An aspartate sits on a strand of OhrB, the organic hydroperoxide resistance protein of Bacillus subtilis, offering its carboxylate between a loop of mostly small residues and a longer loop bearing a lysine. This patch is the target site for our nanobody. All structures and outcomes here are computed by a structure prediction model, and none is measured at the bench.

Target sequence: ALFTAKVTARGGRAGHITSDDGVLDFDIVMPNAKKEGQTGTNPEQLFAAGYAACFGGALEHVAKEQNIEIDSEIEGQVSLMKDESDGGFKIGVTLVVNTKDLDREKAQELVNAAHEFCPYSKATRGNVDVKLELK

Starting nanobody: QVQLVETGGGLVQPGGSLRLSCTASGFTIDDYHMNWVRQAPGKGLEWLSGIYRYSGHTYYADSVKGRFTISRDNAKNTLYLQMNSLQPDDTAVYFCAREILWFLDDEIDYWGQGTQVTVSS

The two are predicted to dock like this:
């Protein structure tokens, strides 16, 4: 392994997370149970942050292989949904990609290549419904 | 058995202060979100303040922000509410409440018996 990130969670969706290096130190608070003045994150927001950052890096990488400097912005949208197959829950993902002034046809090509390269895209393939939207 | 016992209520003049205590038994107070809630005569329940499990981060309703302070002492297994600048409309029964959170829901699963606070002009 190149490196390993470690995060400890106590109390699940109503608790707290701490990374071993202290960079992450947040209450986990359900959005619909959030009280006035309370701050916190949730598992879907954390997944969205990780995926958006990862995808942006993958997009920059594949663009650089073609000698293209890309200025992109990735909005990760992660939804918690009912899973009708077992009565439980699952997630869905939409990545909204803004490539600014890049030609749209080239942008789509790079987005598709990034989706093949990105570790989060590889981890979700065949299981999570991931939609890519080019702005 | 889980039990919450409030003390510290009483009669106070406008502008005065009181400190409420809530001693917990049957569980470790740090393991749960803990809340103060009041019920004024003829009114419904009003949530006032909470303290988050583990982290101890505190939060307040706008109606009491700046006047009330929630805290806990894990060694004594006790929750506190310091109430300053009390006014007649703070007259109510004050409850300590334990909150349990399910996957997507929350609920108060235990209440204390309440302690009466009366602010009389």
């Amino acid at each position: 392994a190149l490196f390993t990130a470690k995060v400890t969670a106590r109390g699940g969706r109503a608790g707290h997370i701490t990374s071993d290096d202290g960079v992450l130190d947040f209450d986990i608070v359900m959005p619909n149970a959030k009280k006035e003045g309370q701050t916190g994150t949730n598992p879907e927001q954390l997944f969205a942050a990780g995926y958006a950052a990862c995808f942006g890096g993958a997009l920059e990488h594949v663009a650089k292989e073609q000698n293209i400097e890309i200025d992109s912005e990735i909005e990760g949208q992660v939804s918690l949904m009912k899973d009708e197959s077992d009565g439980g829950f699952k997630i869905g993902v939409t990545l909204v990609v803004n490539t600014k002034d890049l030609d749209r046809e080239k942008a789509q090509e790079l987005v598709n290549a990034a989706h093949e390269f990105c570790p989060y895209s590889k981890a979700t393939r065949g299981n999570v419904d991931v939609k890519l939207e080019l702005k | 058995q889980v039990q919450l016992v409030e003390t510290g209520g009483g009669l106070v003049q406008p502008g005065g202060s009181l400190r409420l205590s809530c001693t917990a038994s049957g569980f470790t107070i740090d393991d749960y979100h803990m809340n103060w809630v009041r019920q004024a005569p003829g009114k419904g329940l009003e949530w006032l303040s909470g303290i988050y499990r583990y982290s101890g981060h505190t939060y307040y309703a706008d109606s009491v922000k700046g006047r009330f302070t929630i805290s806990r002492d894990n060694a004594k297994n006790t929750l506190y509410l310091q109430m300053n600048s009390l006014q007649p409309d703070d007259t109510a029964v004050y409850f300590c409440a334990r909150e349990i959170l399910w996957f997507l829901d929350d609920e108060i699963d235990y209440w204390g018996q309440g302690t009466q606070v009366t602010v009389s002009s």

Numbering is sequential along each chain, not by an antibody scheme. At the start, the binder's CDR2 meets that aspartate, target Asp27, and the loop around target Ala14, while CDR3 reaches target Lys35 and Phe89. Each variant is made from and compared with the parent sequence, the best design so far.

The first variant combines R53Q, F103I and D106I, and it ranks far lower. In the parent, binder Arg53 hydrogen-bonds to the backbone of target Ala14, Phe103 rests against target Arg13 and Phe89, and Asp106 forms a salt bridge with target Lys35. The variant cannot be placed reliably, and the mutations' effects cannot be separated.

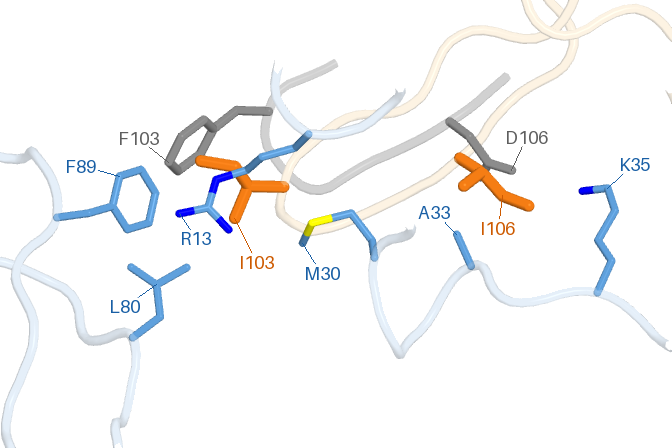
F103I and D106I near target Arg13, Lys35 and Phe89, with old side chains gray, new ones orange and target residues blue. These views use one predicted model apiece and draw its polar contacts as dashes; some don't hold up in repeat predictions, and the text doesn't count them.

With R53T and F103M, the modelled interaction gets much weaker. Again no dependable pose emerges, although binder Asp106 is retained. Losing the long arginine, the aromatic ring or both appears to be costly.

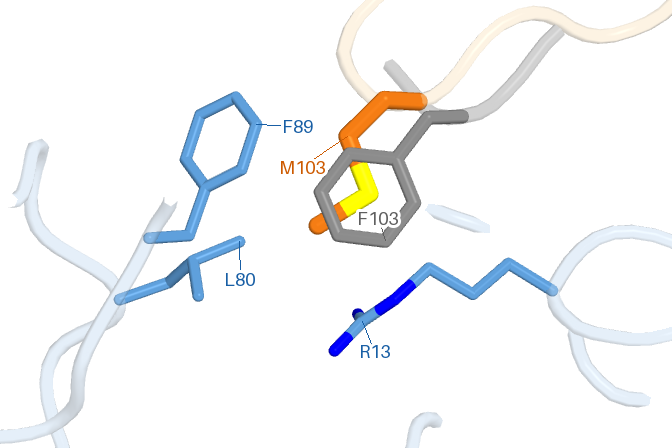
F103M with target Arg13, Leu80 and Phe89.

H33D, in CDR1, ranks far worse. Binder His33 only grazes target Ala14, and the variant's placement is uncertain, so the contacts do not explain the drop.

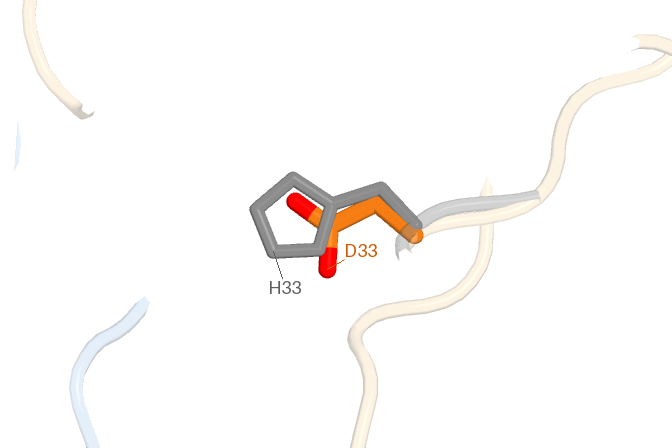
H33D, with the old binder laid onto the new pose.

Y52L, in CDR2, leaves the ranking about level. Binder Tyr52 lies across target Ala14, Gly15, Asp27, Val29 and Gln38 and hydrogen-bonds to the Ile28 backbone, whereas leucine keeps only the Asp27 contact. Gains elsewhere, including a hydrogen bond from binder Tyr59 to target Gln38, may compensate. The starting design remains the parent.

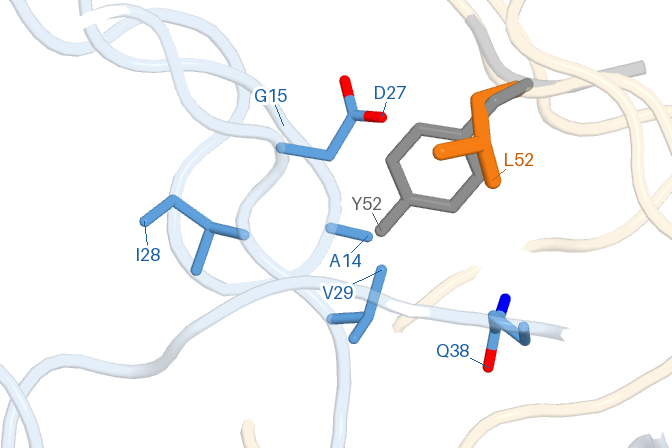
Y52L with target Ala14, Asp27, Ile28 and Gln38.

At the same position, Y52R is predicted to bind slightly more tightly. The arginine forms a salt bridge with target Asp27 and hydrogen-bonds to target Gln38 and the backbones of Gly15 and Ile28. Its positive guanidinium group plausibly suits this cluster of oxygen atoms, though binder Asp106 loses its salt bridge. Y52R is carried forward.

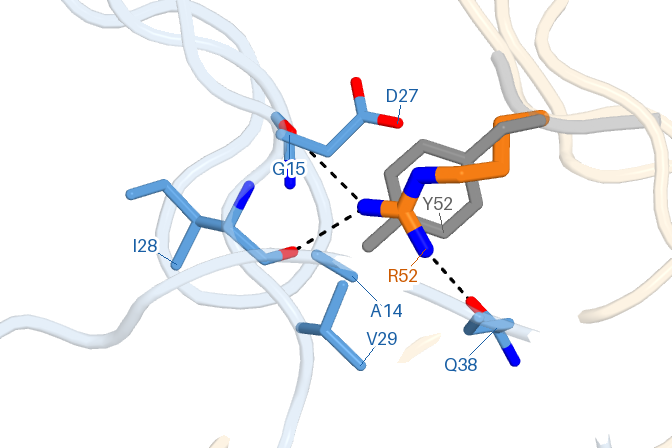
Y52R with target Gly15, Asp27, Ile28 and Gln38.

Pairing Y54F with L101F outperforms the parent sequence in silico. In CDR2, Phe54 keeps the tyrosine's contact with target Arg10 and adds Gly11 and Gly15. In CDR3, Phe101 keeps the leucine's contact with target Ala14 and adds Met30. Flat nonpolar rings can settle against glycines and methionine, which may explain the gain. Both mutations are kept.

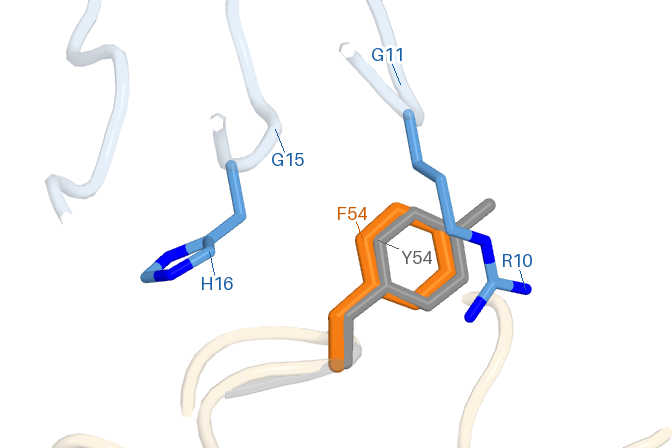
Y54F with target Arg10, Gly11, Gly15 and His16.

A variant with F54Y and Y59H ranks about the same. The restored tyrosine gives up the glycines and touches only target Arg10, while binder His59 preserves the packing and hydrogen bond with target Gln38. The glycine contacts may therefore count for little, unless the histidine masks their loss. Neither mutation is kept.

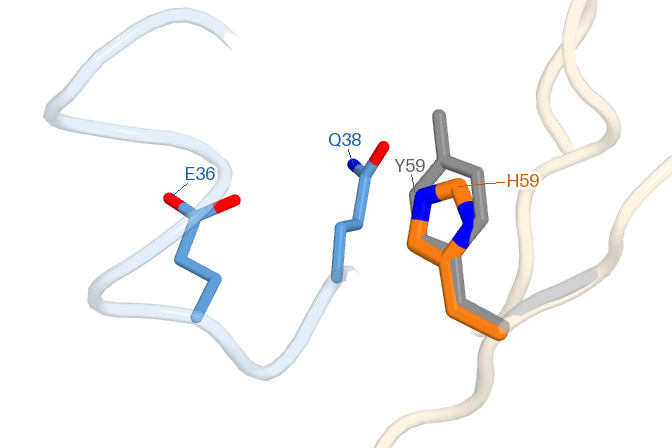
Y59H with target Glu36 and Gln38.

Together, H57N, I100E and D106S make no clear difference to the ranking. In CDR2, Asn57 hydrogen-bonds to target Asp27 as histidine does. In CDR3, neither residue at position 100 holds a lasting contact, and serine loses the aspartate's faint touch on target Asn32. Contacts elsewhere come and go, and the parent stands.

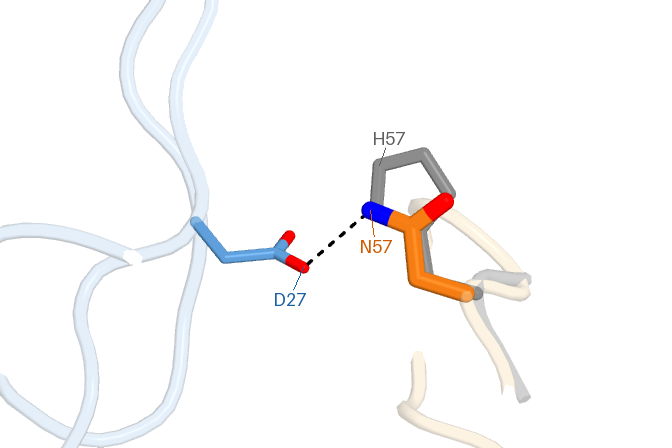
H57N beside target Asp27.

Combining H57N with W102T leaves the modelled interaction essentially unchanged. The hydrogen bond to target Asp27 persists, and binder residue 102 only brushes target Met30 as either tryptophan or threonine. The large ring seems to contribute little, and the variant is set aside.

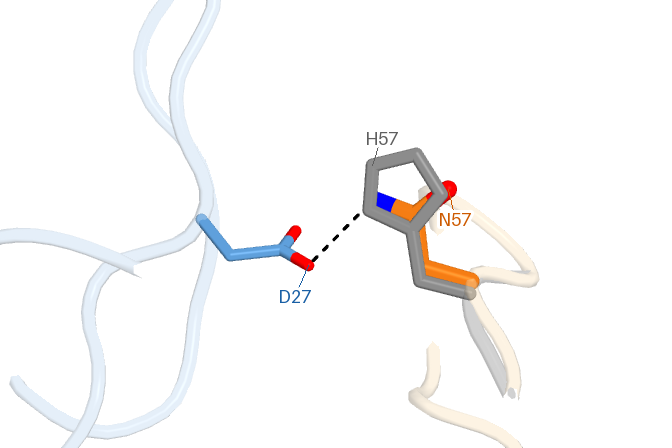
Target Asp27 and the binder mutation H57N.

R53K alone ranks on a par with the parent sequence. Lysine loses the arginine's hydrogen bonds to the backbones of target Gly11 and Ala14. Binder His33 and Arg52 now bond to that Ala14 backbone, perhaps making up the difference. Arg53 stays.

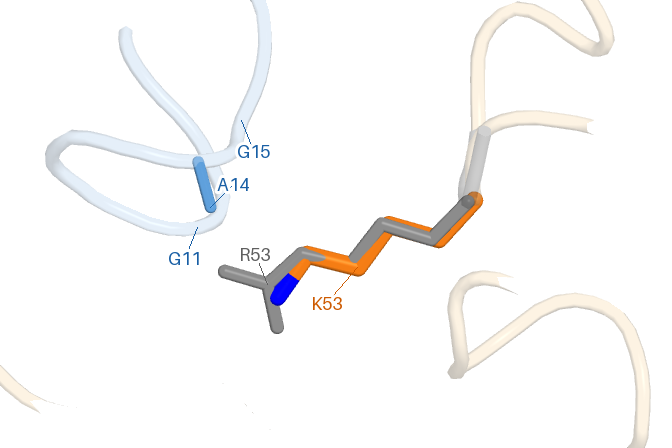
R53K with target Gly11, Ala14 and Gly15.

The variant carrying R53K, H57N and F101V is predicted to bind more weakly. Binder Lys53 trades backbone hydrogen bonds for packing against target Ala14, Asn57 still bonds to target Asp27, and Val101 still reaches target Ala14 and Met30. Since the first two mutations are tolerated elsewhere, the smaller valine is a reasonable suspect, but no variant isolates it. The parent is retained.

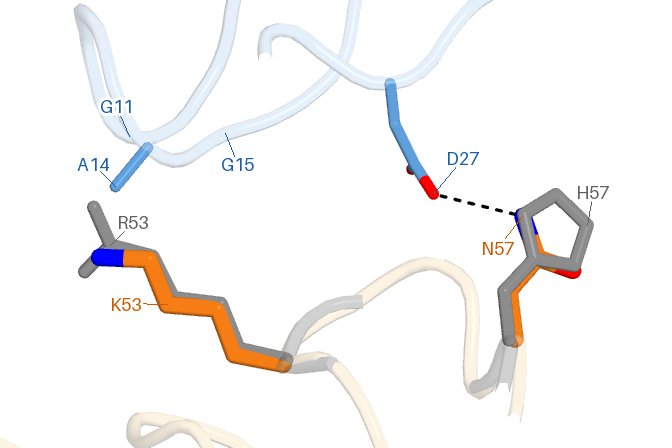
R53K and H57N with target Gly11, Ala14, Gly15 and Asp27.

With H33D, H57N and I100E, the modelled interaction gets stronger. Binder Asn57 keeps the hydrogen bond to target Asp27 and also packs against it, but Asp33 and Glu100 make no steady contact. Binder Arg52 and Arg53 gain packing against target Ala14, while Arg52 loses its salt bridge and its bond to target Gln38. These contacts do not clearly explain the gain. Recall that H33D alone ranks far worse in the starting design, so its effect appears to depend on the surrounding sequence. All three mutations join the parent.

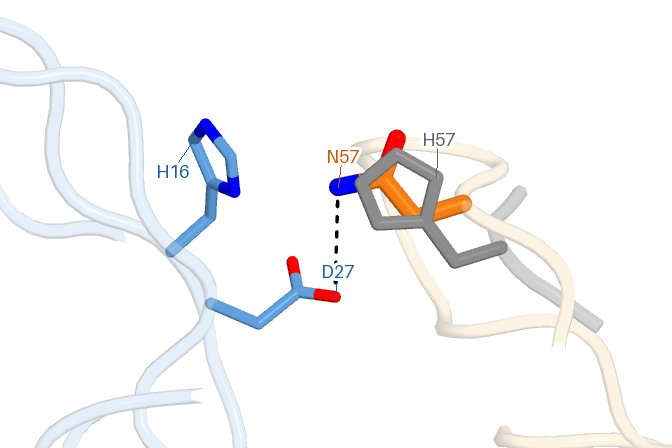
H57N with target His16 and Asp27.

R52Y with Y59N underperforms in silico by a wide margin. In the parent, binder Arg52 bonds to the backbones of target Gly15 and Ile28, and Tyr59 leans on target Gly37 and Gln38. The variant yields no trustworthy pose and is dropped. Earlier changes at either position have little effect, so one residue may cover for the other.

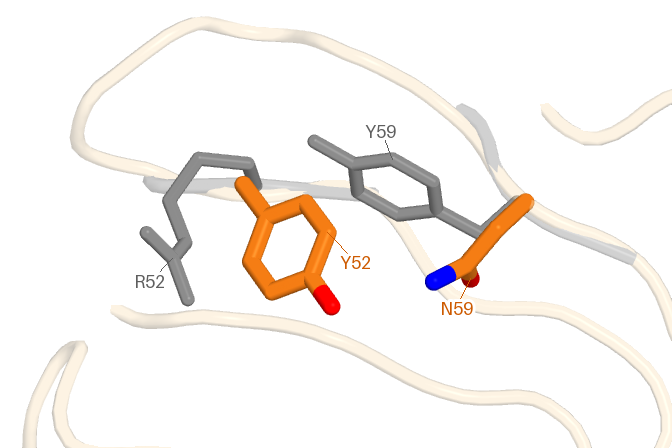
R52Y and Y59N, with the old binder laid onto the new pose.

On its own, D106S ranks slightly higher. Binder Asp106 sits against target Ala33 in this parent, with no salt bridge, and serine hardly reaches that alanine. Removing an unpaired charge from the interface may help a little. The mutation is kept.

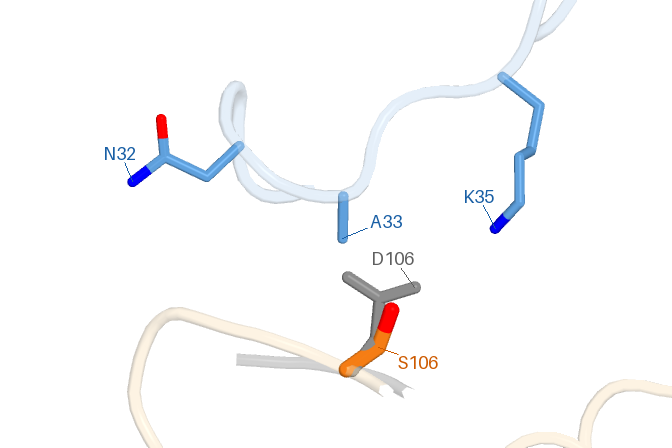
D106S with target Asn32, Ala33 and Lys35.

The best design overall carries H33D, Y52R, Y54F, H57N, I100E, L101F and D106S. It ranks far better than the start, and its interface is predicted with moderate confidence.

Final sequence: QVQLVETGGGLVQPGGSLRLSCTASGFTIDDYDMNWVRQAPGKGLEWLSGIRRFSGNTYYADSVKGRFTISRDNAKNTLYLQMNSLQPDDTAVYFCAREEFWFLDSEIDYWGQGTQVTVSS

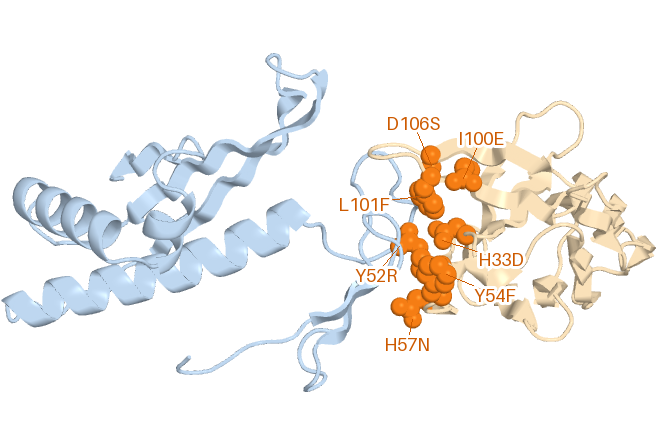
The whole final complex, with the target pale blue, the binder pale orange and side chains that differ from the start as orange spheres.

The predictions favor a CDR2 rich in hydrogen-bond donors. Arginine has a slight edge at binder position 52, where it reaches the target backbone at Gly15 and Ile28. Position 53 suits a long basic side chain, while Ser55 and an asparagine or histidine at 57 serve target Asp27. Rings at binder positions 54 and 59 lie against target Arg10 and Gln38, respectively.

In CDR3, the favored design has large nonpolar side chains, with Phe101 on target Ala14, Phe103 on target Arg13 and Phe89, and Leu104 on target Leu80 and Phe89. Binder Glu99 pairs with target Lys35, which also rests against framework Trp47, and a small neutral residue is mildly preferred at 106. Binder Asp33 and Glu100 are favored only as a set with Asn57. The predictions argue against replacing Arg53 and Phe103 together, replacing Arg52 and Tyr59 together, introducing Asp33 alone into the starting design and, less certainly, shrinking Phe101.